# Mutating a minibinder against PorV

Let us begin with a tryptophan. It sat in a loop near the end of our target's chain, offering a broad aromatic surface at a site otherwise rich in charged side chains. The target was a PorV domain-containing protein of the type IX secretion system, from Flavobacteriia, and the binder was a helical miniprotein of 94 residues.

Target sequence: MLKRIFAILLFVATTASAQDGTRVYEFVNITTSARQAALGGNANSAWDADPNMSYWNPAMMNERQHGQVAFNYINYLADVNFGTLSAVYALDEYNFVSVHGQYVDYGDFRGYDENDNATGDFSAKDAALTIGYAHNLSDFFTVGANLKYINSRIESYSSSAIAADFGAVFHDIDYNTNVSLAIRNVGAQLQTYSGKKEKMPVQINLGISHRLEHVPIELSMTLHDLQKFDISMPYDKNGQEVGNMRKIIDHVSVGAELFPDRGFNIRLGYNFKRGNELRLEDARTFAGLTYGFGIRVNAFRFEFGHANYYKGSNTNHFGLIVNLDRLVQGNNYWRSNPYY

Starting binder: MSDEEMFKLSKEFEKVLRAYKEAKRKYLEAKKAGEDEKEALKEYKKRLKKVYKKYEKAMKKFEDNIEEGEEEYFIDQLALLSKMVKDIQEVLKQ

A model of the two together, with the target as the first chain:
């Protein structure tokens, strides 16, 4: 009956780990980028050519993202398929626009009445379209905004919403340290599932990244879901109430990227909230650990990320980034004067 | 090049691109403020000549030291620098 649909929706919301159970449209906050998944699930402070970062914070847009189109695919347990597209276009050196698409197919479920008789198949789908704009106020400070349209369908019920994101990014003088602040999903439902208004999935994230000068390593830390202080499970593994220190640490995700500027990258990450929740359920020592890699081959970059989102799962993220300018120009992509 | 040398050269390229953006920002701000366009263009050309000298120095270091396959490290920066050079050349013709 409806229990299996709610279990899958609750599972997706729970594996996103930062959301209240009373919120809707949680799919907009699920990590879909393979790189972000590998870096602990929340990394949004990498200032580079990756257009995926600009979905999470529109102020991350920059010239290196111009003409890059990113695709991600995740298959979750129970035939849930999540696909994304992101693209950034530079209007000039100071102004950028983006488009992002998200689509989730939760698959089909068999419904049952109170007598265990089959009542038919049951389906759910979510989609979002996001348009972004960013403006460089200076060389060291960018602001941006997203406008998001959300459509969700659960069998015969549907819901839609409009939301905005707001972002800021700060750099040090050498661009070795980047600070990212995002306030996401501020908006309202246009159509409710059942006539009752539900909460928008507001999310506030603060990220910092630092590129080490003498070794090829970039470190990141993200304070996620700052809109709510207590995002922890109520009890620890010893049955004791969770204290304030644990409530703080459960906001933290960390990541490290080896060879951040190369065509091949290795990534490790840790998510404290997910690690603490999964240890309670299956007693794994390393449940919050994530990893992955990326490789560039000409105009294409392939991305892989691995994370555990729920008990007994192993979820693999697959990403592809296409550099359209390089695809078209080939060997002349970087030459300064093709008519010399 | 070593990884450290490649990182330092990459930072030199970023400094060139940043200097170019700053020069262009100052020119556009001068036009918006209603300053004399001939004088604003003259100052812009002066700044762009300095940017181009920094570019030439960094590019010579790149060309003198690059080994096969290492250009991939810089590929996106090289594309931006190529666009910058074309714009500088067009502005300096005026």
């Amino acid at each position: 009956m409806l229990k299996r649909i709610f279990a899958i929706l609750l599972f997706v919301a729970t594996t996103a780990s930062a959301q209240d159970g009373t919120r809707v449209y949680e799919f907009v906050n699920i990590t879909t980028s393979a790189r972000q998944a590998a870096l602990g699930g929340n990394a949004n402070s990498a200032w580079d050519a990756d257009p995926n970062m600009s979905y999470w914070n529109p102020a991350m847009m920059n010239e290196r993202q111009h003409g890059q189109v990113a695709f991600n695919y995740i298959n979750y347990l129970a035939d849930v398929n999540f696909g994304t597209l992101s693209a950034v276009y530079a209007l000039d050196e100071y102004n950028f626009v983006s488009v992002h698409g998200q689509y989730v197919d939760y698959g089909d479920f068999r419904g049952y009445d109170e007598n265990d008789n089959a009542t038919g198949d049951f389906s759910a789908k979510d989609a979002a379209l996001t348009i972004g704009y960013a403006h460089n106020l200076s060389d060291f400070f960018t602001v941006g905004a997203n406008l998001k349209y959300i459509n969700s369908r659960i069998e015969s019920y549907s819901s839609s919403a409009i939301a905005a994101d707001f972002g800021a990014v700060f750099h040090d003088i050498d661009y070795n340290t980047n600070v990212s602040l995002a306030i996401r999903n501020v908006g309202a439902q246009l159509q409710t599932y059942s006539g009752k208004k539900e909460k928008m999935p507001v999310q506030i994230n603060l990220g910092i990244s630092h590129r080490l000068e003498h070794v090829p390593i970039e470190l990141s830390m993200t304070l996620h879901d700052l809109q709510k202080f207590d995002i922890s499970m109520p009890y620890d593994k010893n049955g004791q109430e969770v204290g304030n220190m644990r409530k703080i640490i459960d906001h933290v995700s960390v990541g490290a990227e080896l060879f951040p500027d190369r065509g091949f990258n290795i990534r490790l990450g840790y998510n404290f909230k997910r690690g603490n929740e999964l240890r309670l359920e299956d007693a794994r020592t390393f449940a919050g650990l994530t990893y992955g890699f990326g490789i560039r081959v000409n105009a294409f970059r392939f991305e892989f990320g691995h994370a555990n989102y729920y008990k007994g799962s192993n979820t693999n993220h697959f990403g592809l980034i296409v550099n359209l300018d390089r695809l078209v120009q080939g060997n002349n992509y970087w030459r300064s004067n093709p008519y010399y | 090049m070593s990884d450290e040398e490649m990182f330092k050269l990459s930072k030199e390229f970023e400094k060139v691109l940043r200097a170019y953006k700053e020069a262009k920002r100052k020119y556009l701000e001068a036009k918006k403020a209603g300053e004399d366009e001939k004088e604003a263009l003259k100052e812009y050309k002066k700044r762009l000549k300095k940017v181009y000298k920094k570019y030439e120095k960094a590019m010579k270091k790149f060309e003198d030291n690059i080994e096969e396959g290492e250009e991939e490290y810089f590929i996106d920066q090289l594309a931006l620098l190529s666009k910058m050079v074309k714009d500088i050349q067009e502005v300096l013709k005026q």

Everything I say about structures and binding comes from computational prediction, not measurement. At the start, helix 1 of the binder made mostly polar contacts, while helix 3 mixed nonpolar contacts with salt bridges. At each step, a script mutated the running best.

## Step 1: Phe62 to Trp

Phe62 to Trp, in helix 2, was predicted to strongly disfavor binding. The phenylalanine had only grazed the target's Trp334, and the variant could not be placed reliably on the target. Perhaps the larger ring crowded the binder's own helices; so faint a contact explained little.

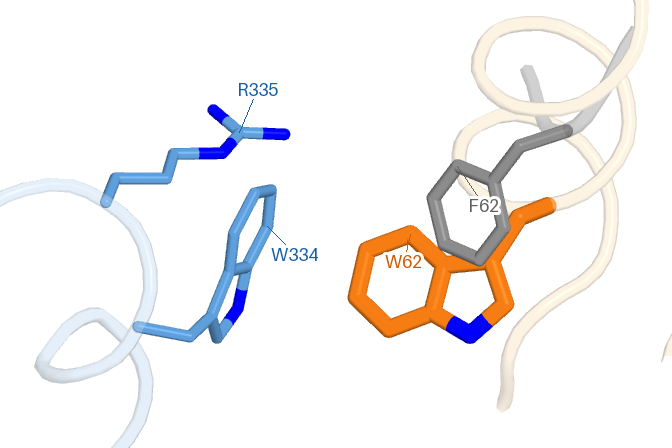
Phe62 to Trp near Trp334 and Arg335, with the old side chain gray, the new one orange and target residues blue. Dashes in these pictures mark polar contacts in a single prediction; only those that persist from model to model count as bonds in the text.

## Step 2: Leu78 to Met and Ala79 to Phe

Computationally, the binder carrying Leu78 to Met and Ala79 to Phe bound far less favorably than the running best. In helix 3, Leu78 had rested against the target's Trp334, and Ala79 against its Tyr333. No dependable complex emerged. A phenyl ring may not have fitted where a methyl group did, though either mutation could have been responsible.

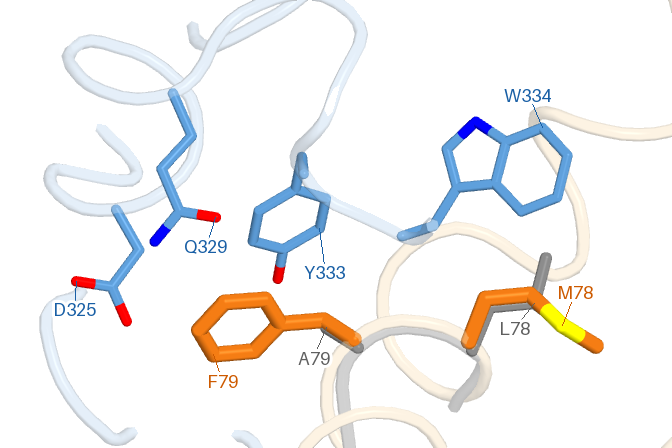
Ala79 to Phe and Leu78 to Met, laid onto the earlier pose near the target's Tyr333 and Trp334.

## Step 3: Lys24 to Arg and Ile75 to Asn

The variant with Lys24 to Arg and Ile75 to Asn was predicted to bind less tightly. Lys24, in helix 1, had formed a salt bridge with the target's Glu93, and Ile75, in helix 3, had leaned on its Tyr333 and Trp334. The new arrangement was uncertain. Arginine kept the charge, so I would suspect the polar asparagine beside those rings, without being able to isolate it.

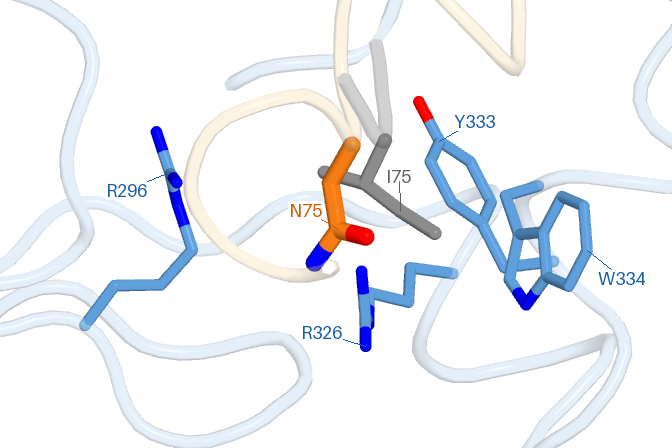
Ile75 to Asn, with the target's Arg296, Arg326, Tyr333 and Trp334.

## Step 4: Asp3 to Phe and Lys24 to Phe

The way I read the prediction, Asp3 to Phe with Lys24 to Phe was a large loss for binding. These helix 1 residues had paired with opposite charges on the target, Asp3 with Arg262 and Lys24 with Glu93. Phenylalanine cannot form a salt bridge, which may be why no convincing complex appeared.

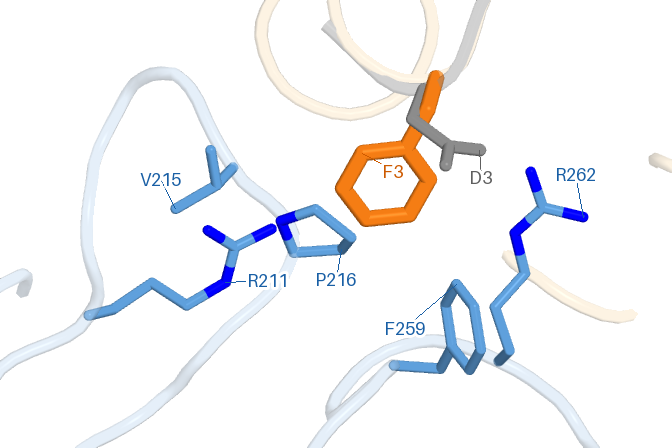
Asp3 to Phe, laid onto the earlier pose near the target's Pro216, Phe259 and Arg262.

## Step 5: Leu17 to Lys and Leu78 to Pro

Leu17 to Lys with Leu78 to Pro was predicted to favor binding, and this became the running best. Leu17, in helix 1, had lacked a lasting contact, whereas the lysine formed a salt bridge with the target's Glu63. Pro78 touched the target's Tyr333 as well as Trp334.

The binder also shifted, gaining contacts with the target's His214, Pro216 and Arg262 while losing hydrogen bonds to the backbone of its Ile173 and Asp174. Since proline usually strains a helix, the new charge pair seemed the likelier benefit, but the mutations came together.

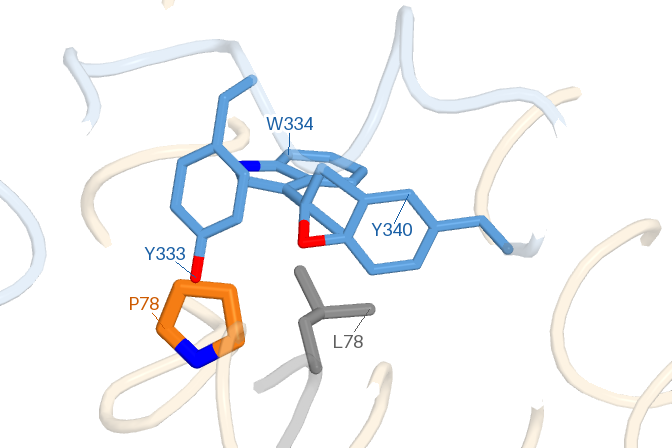
Leu78 to Pro near the target's Tyr333 and Trp334, with the old binder laid onto the new pose.

## Step 6: Phe7 to Leu and Lys17 to Leu

In the models, the binder carrying Phe7 to Leu and Lys17 to Leu bound much less favorably. Phe7, in helix 1, had nestled against the target's Asn176, Arg211 and Asp261. Losing that ring along with the salt bridge from Lys17 to the target's Glu63 plausibly explained why the binder found no reliable placement.

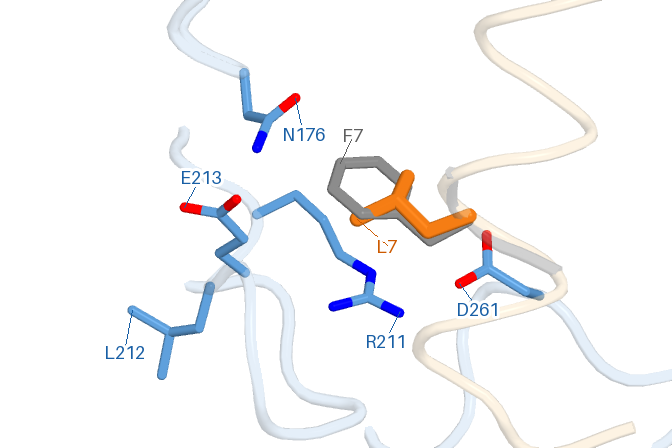
Phe7 to Leu, with the target's Asn176, Arg211 and Asp261.

## Step 7: Phe7 to Gln and Ile75 to Glu

The variant with Phe7 to Gln and Ile75 to Glu was expected to bind far less tightly. Its position on the target was unresolved. Glutamine removed the ring beside the target's Arg211, and glutamate put a charge where isoleucine had met the target's Trp334. Either could have been costly.

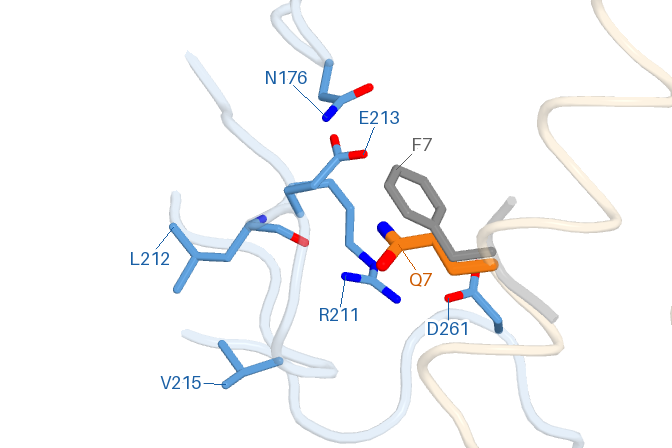
Phe7 to Gln, laid onto the earlier pose near the target's Asn176, Arg211 and Asp261.

## Step 8: Asp3 to Ile and Gln89 to Asp

As I see it, Asp3 to Ile with Gln89 to Asp was a heavy predicted loss. Asp3 had touched the target's Pro216 and paired with its Arg262, while Gln89, in helix 3, only brushed its Tyr339. No trustworthy complex formed. The missing salt bridge was my main suspect, though it was not tested alone.

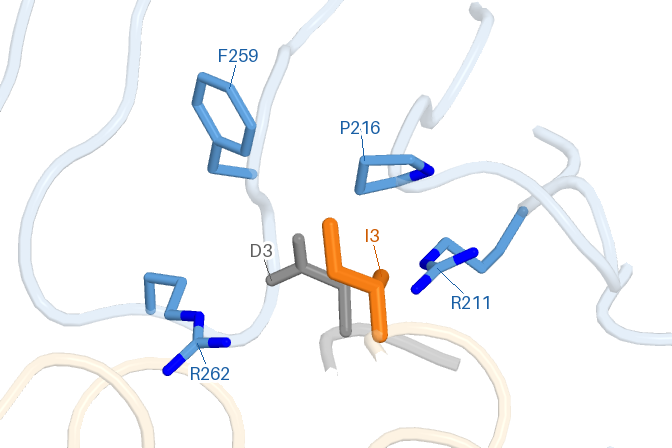
Asp3 to Ile, laid onto the earlier pose near the target's Pro216 and Arg262.

## Step 9: Lys24 to Ile

Lys24 to Ile was predicted to disfavor binding sharply. A short, greasy side chain could not replace the salt bridge to the target's Glu93, and the complex became uncertain. This mutation came alone, so it gave direct evidence that the lysine mattered, probably through its charge and reach.

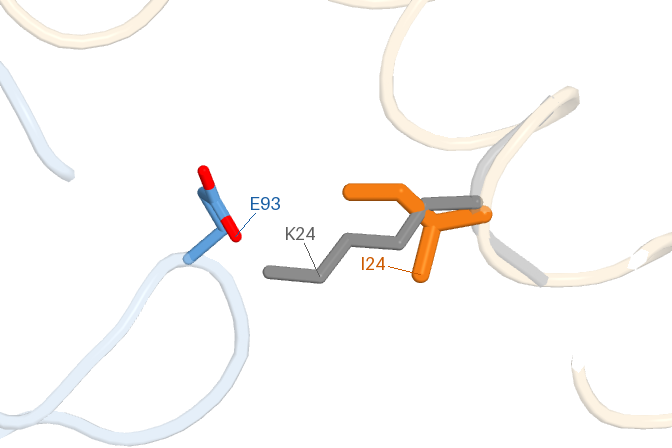
Lys24 to Ile beside the target's Glu93.

## Step 10: Phe7 to His

Computationally, the binder carrying Phe7 to His bound more favorably, and it became the running best. Histidine kept the contact with the target's Arg211 but gave up those with Asn176 and Asp261. Farther along helix 1, Lys21 and Arg25 gained hydrogen bonds to the target's Asn136. A smaller, more polar ring may have suited these polar surroundings while keeping a flat face that leucine and glutamine lacked.

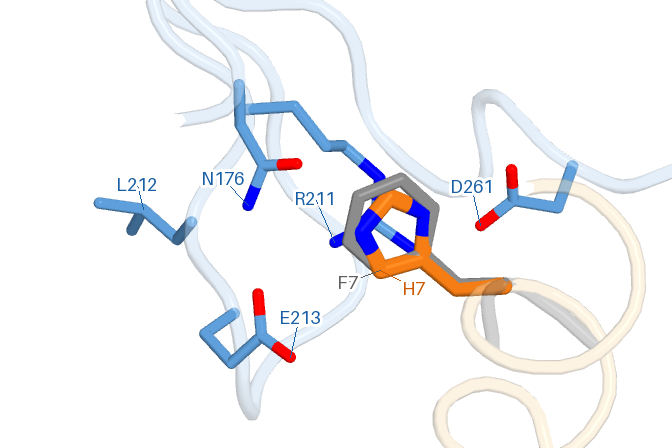
Phe7 to His, with the target's Asn176, Arg211 and Asp261.

## Step 11: Glu71 to Trp

The Glu71 to Trp variant was predicted to bind less tightly than the running best. Old and new side chains alike lay against the target's Trp334 from helix 3. The binder's His7 gained a hydrogen bond to the target's Asn176, and its Glu72 a salt bridge to Arg326, while Arg25 lost a backbone hydrogen bond to the target's Tyr94. These mixed changes did not explain the decline.

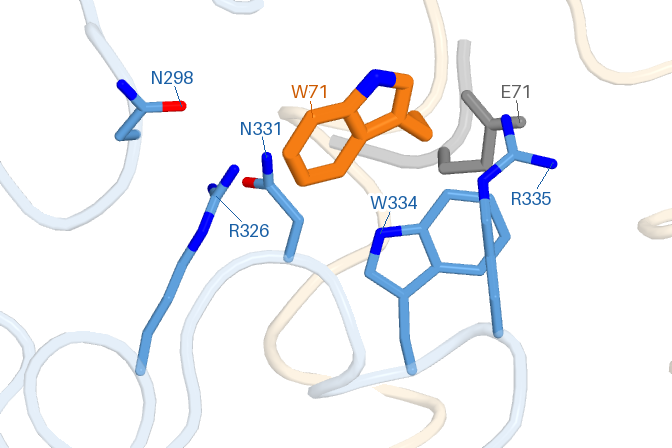
Glu71 to Trp, with the target's Arg326, Trp334 and Arg335.

## Step 12: Arg25 to Lys and Met59 to Phe

To my eye, Arg25 to Lys with Met59 to Phe was a modelled loss for binding. Arg25, in helix 1, had lain against the target's Tyr94 and Ser138 and hydrogen-bonded to its Tyr94, Asn136 and Leu137. Lysine held none of this, and the binder's Lys21 also lost its bond to Asn136. Phe59, in helix 2, made a new contact with the target's Pro338. Charge alone seemed a poor substitute for arginine's broad hydrogen-bonding tip, although Phe59 may have contributed.

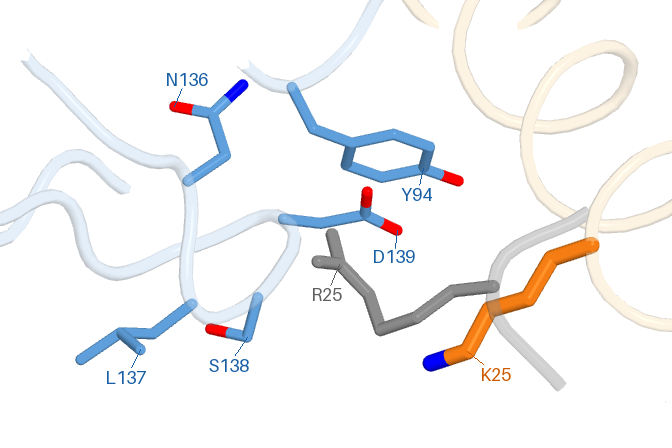
Arg25 to Lys, with the target's Tyr94, Asn136, Leu137 and Ser138.

## Step 13: Lys21 to Tyr and Tyr55 to Ala

Lys21 to Tyr with Tyr55 to Ala was computed to greatly disfavor binding. Lys21 had formed a salt bridge with the target's Glu63 and hydrogen bonds with its Glu93, Tyr94 and Asn136. Tyr55, in helix 2, had rested on the target's Tyr339. The variant had no reliable placement, perhaps because it gave up both a well-connected charge and an aromatic contact.

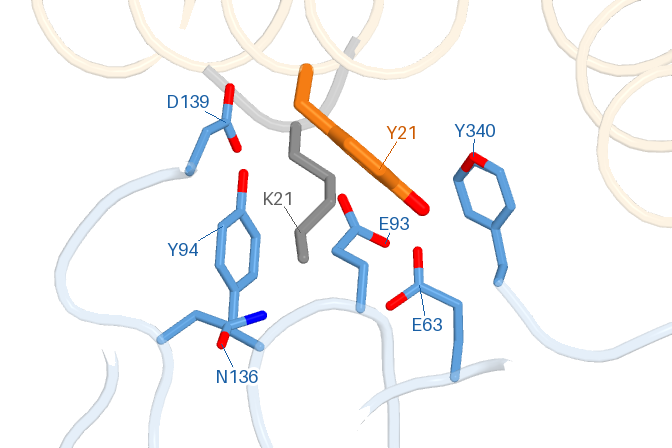
Lys21 to Tyr, with the target's Glu63, Glu93, Tyr94 and Asn136.

## Step 14: Ile75 to Ala and Pro78 to Leu

In the predictions, the binder carrying Ile75 to Ala and Pro78 to Leu bound far more favorably, and it took over as the running best. By then, Ile75 lay against the target's Tyr333, and Pro78 no longer held a steady contact. Afterward, Ala75, Leu78 and Ala79 all met the target's Trp334. The binder's Glu72 gained a salt bridge to the target's Arg326, and Leu80 reached its Arg64.

Meanwhile, the binder's Glu14 lost a salt bridge to Arg64 but escaped the like charge of the target's Glu63. Alanine and leucine both favor helices, so helix 3 may have settled better around the tryptophan. The credit belonged to the pair.

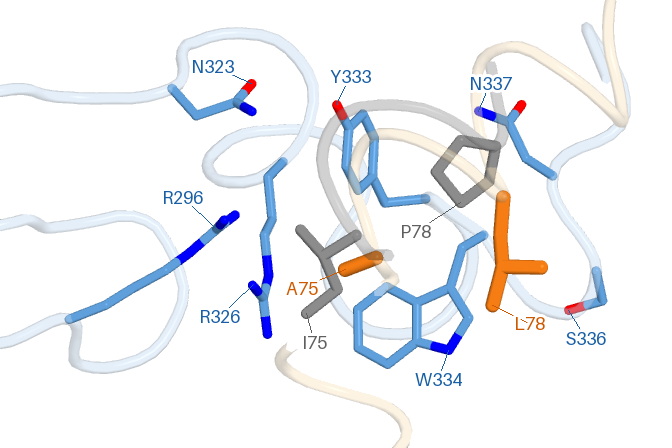
Ile75 to Ala and Pro78 to Leu, with the target's Arg326, Tyr333 and Trp334.

## Step 15: Glu70 to Met and Glu72 to Gln

The variant with Glu70 to Met and Glu72 to Gln, both in helix 3, was predicted to bind much less tightly. Glu70 had skimmed the target's Arg262, and methionine found no lasting partner. Gln72 reduced the salt bridge with the target's Arg326 to a faint touch. The binder shifted, and Lys21 lost hydrogen bonds to the target's Glu93 and Asn136. This arginine-rich patch seemed to prefer acidic partners.

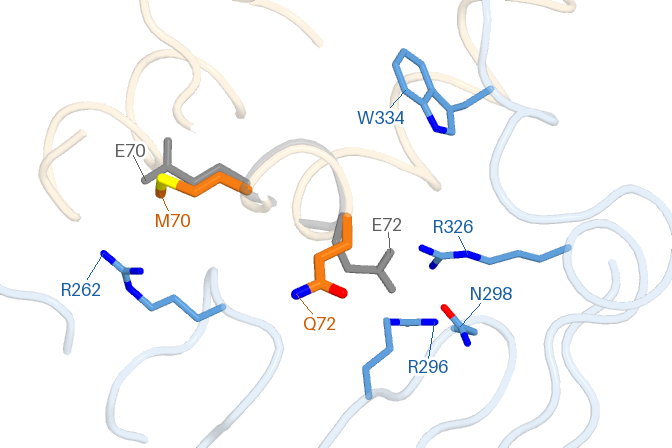
Glu72 to Gln and Glu70 to Met, with the target's Arg262, Arg296 and Arg326.

## Step 16: Ser2 to Tyr and Ser82 to Met

I count Ser2 to Tyr with Ser82 to Met as a large predicted loss. Ser2, in the opening loop, had just reached the target's Arg262, and Ser82, in helix 3, its Trp334. The model could not place the variant with confidence. Added bulk may have interfered, but such light contacts left the cause unclear.

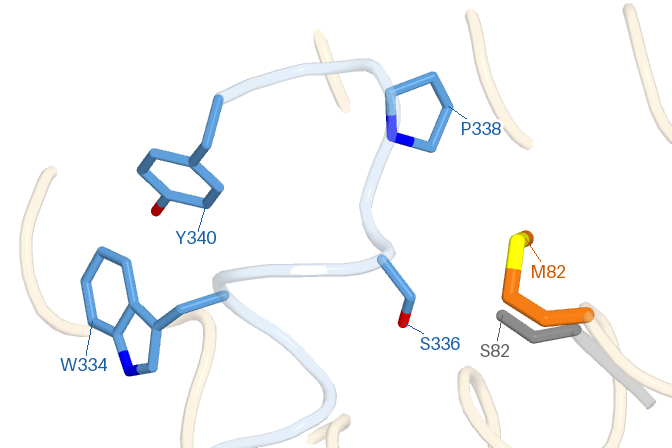
Ser82 to Met, with the target's Trp334, Ser336 and Pro338.

## Step 17: Lys21 to Ala and Lys83 to Arg

Lys21 to Ala with Lys83 to Arg was expected to strongly disfavor binding. Ala21 kept only the backbone hydrogen bond to the target's Tyr94, and the binder's Arg25 lost its bond to Asn136. In helix 3, Lys83 had lain along the target's Tyr339, whereas arginine merely grazed its Asp325. Stripping away the Lys21 network was the likelier cause, though again it was not isolated.

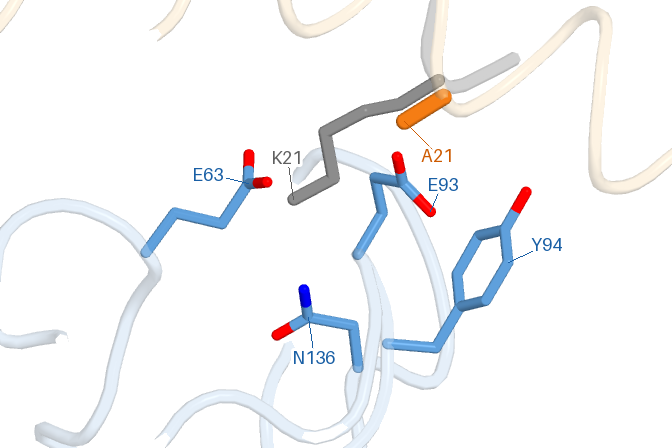
Lys21 to Ala, with the target's Glu63, Glu93, Tyr94 and Asn136.

## What the target wanted

The overall best came from step 14. It carried Phe7 to His, Leu17 to Lys and Ile75 to Ala, with Leu78 restored. Its interface was modelled with confidence, and it was predicted to bind far better than the start.

Final binder: MSDEEMHKLSKEFEKVKRAYKEAKRKYLEAKKAGEDEKEALKEYKKRLKKVYKKYEKAMKKFEDNIEEGEEEYFADQLALLSKMVKDIQEVLKQ

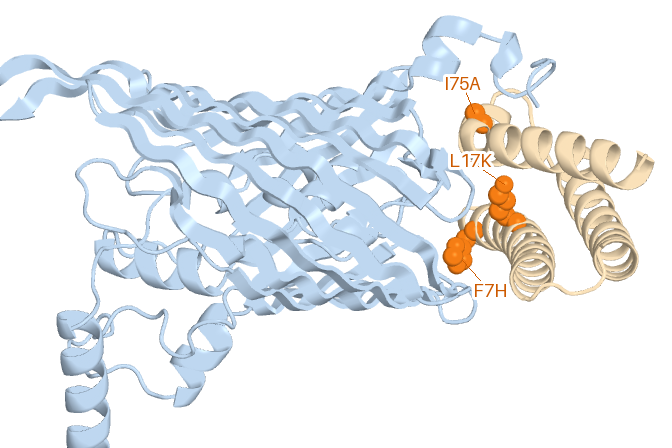
The final complex, with the target pale blue, the binder pale orange and side chains that differ from the start as orange spheres.

So what should you take away? Along helix 1, the predictions favored long, positive side chains: Lys17 and Lys21 facing the target's Glu63, Lys24 facing its Glu93, and Arg25 by its Tyr94, Asn136 and Asp139. At position 7, they favored histidine against the target's Arg211.

Opposite the target's arginines, they favored acids, with Asp3 at Arg262 and Glu72 at Arg326. The binder's Asp76, never mutated, paired with Arg296. Around the target's Tyr333 and Trp334, they favored modest, nonpolar, helix-forming residues: Ala75, Leu78 and Ala79.

The predictions argued against neutralizing those charge pairs, putting polar side chains at position 75, or adding bulk near Trp334. Much of that evidence came from paired mutations, so the preferences for Lys24 over isoleucine and His7 over phenylalanine, each tested alone, were among the clearest.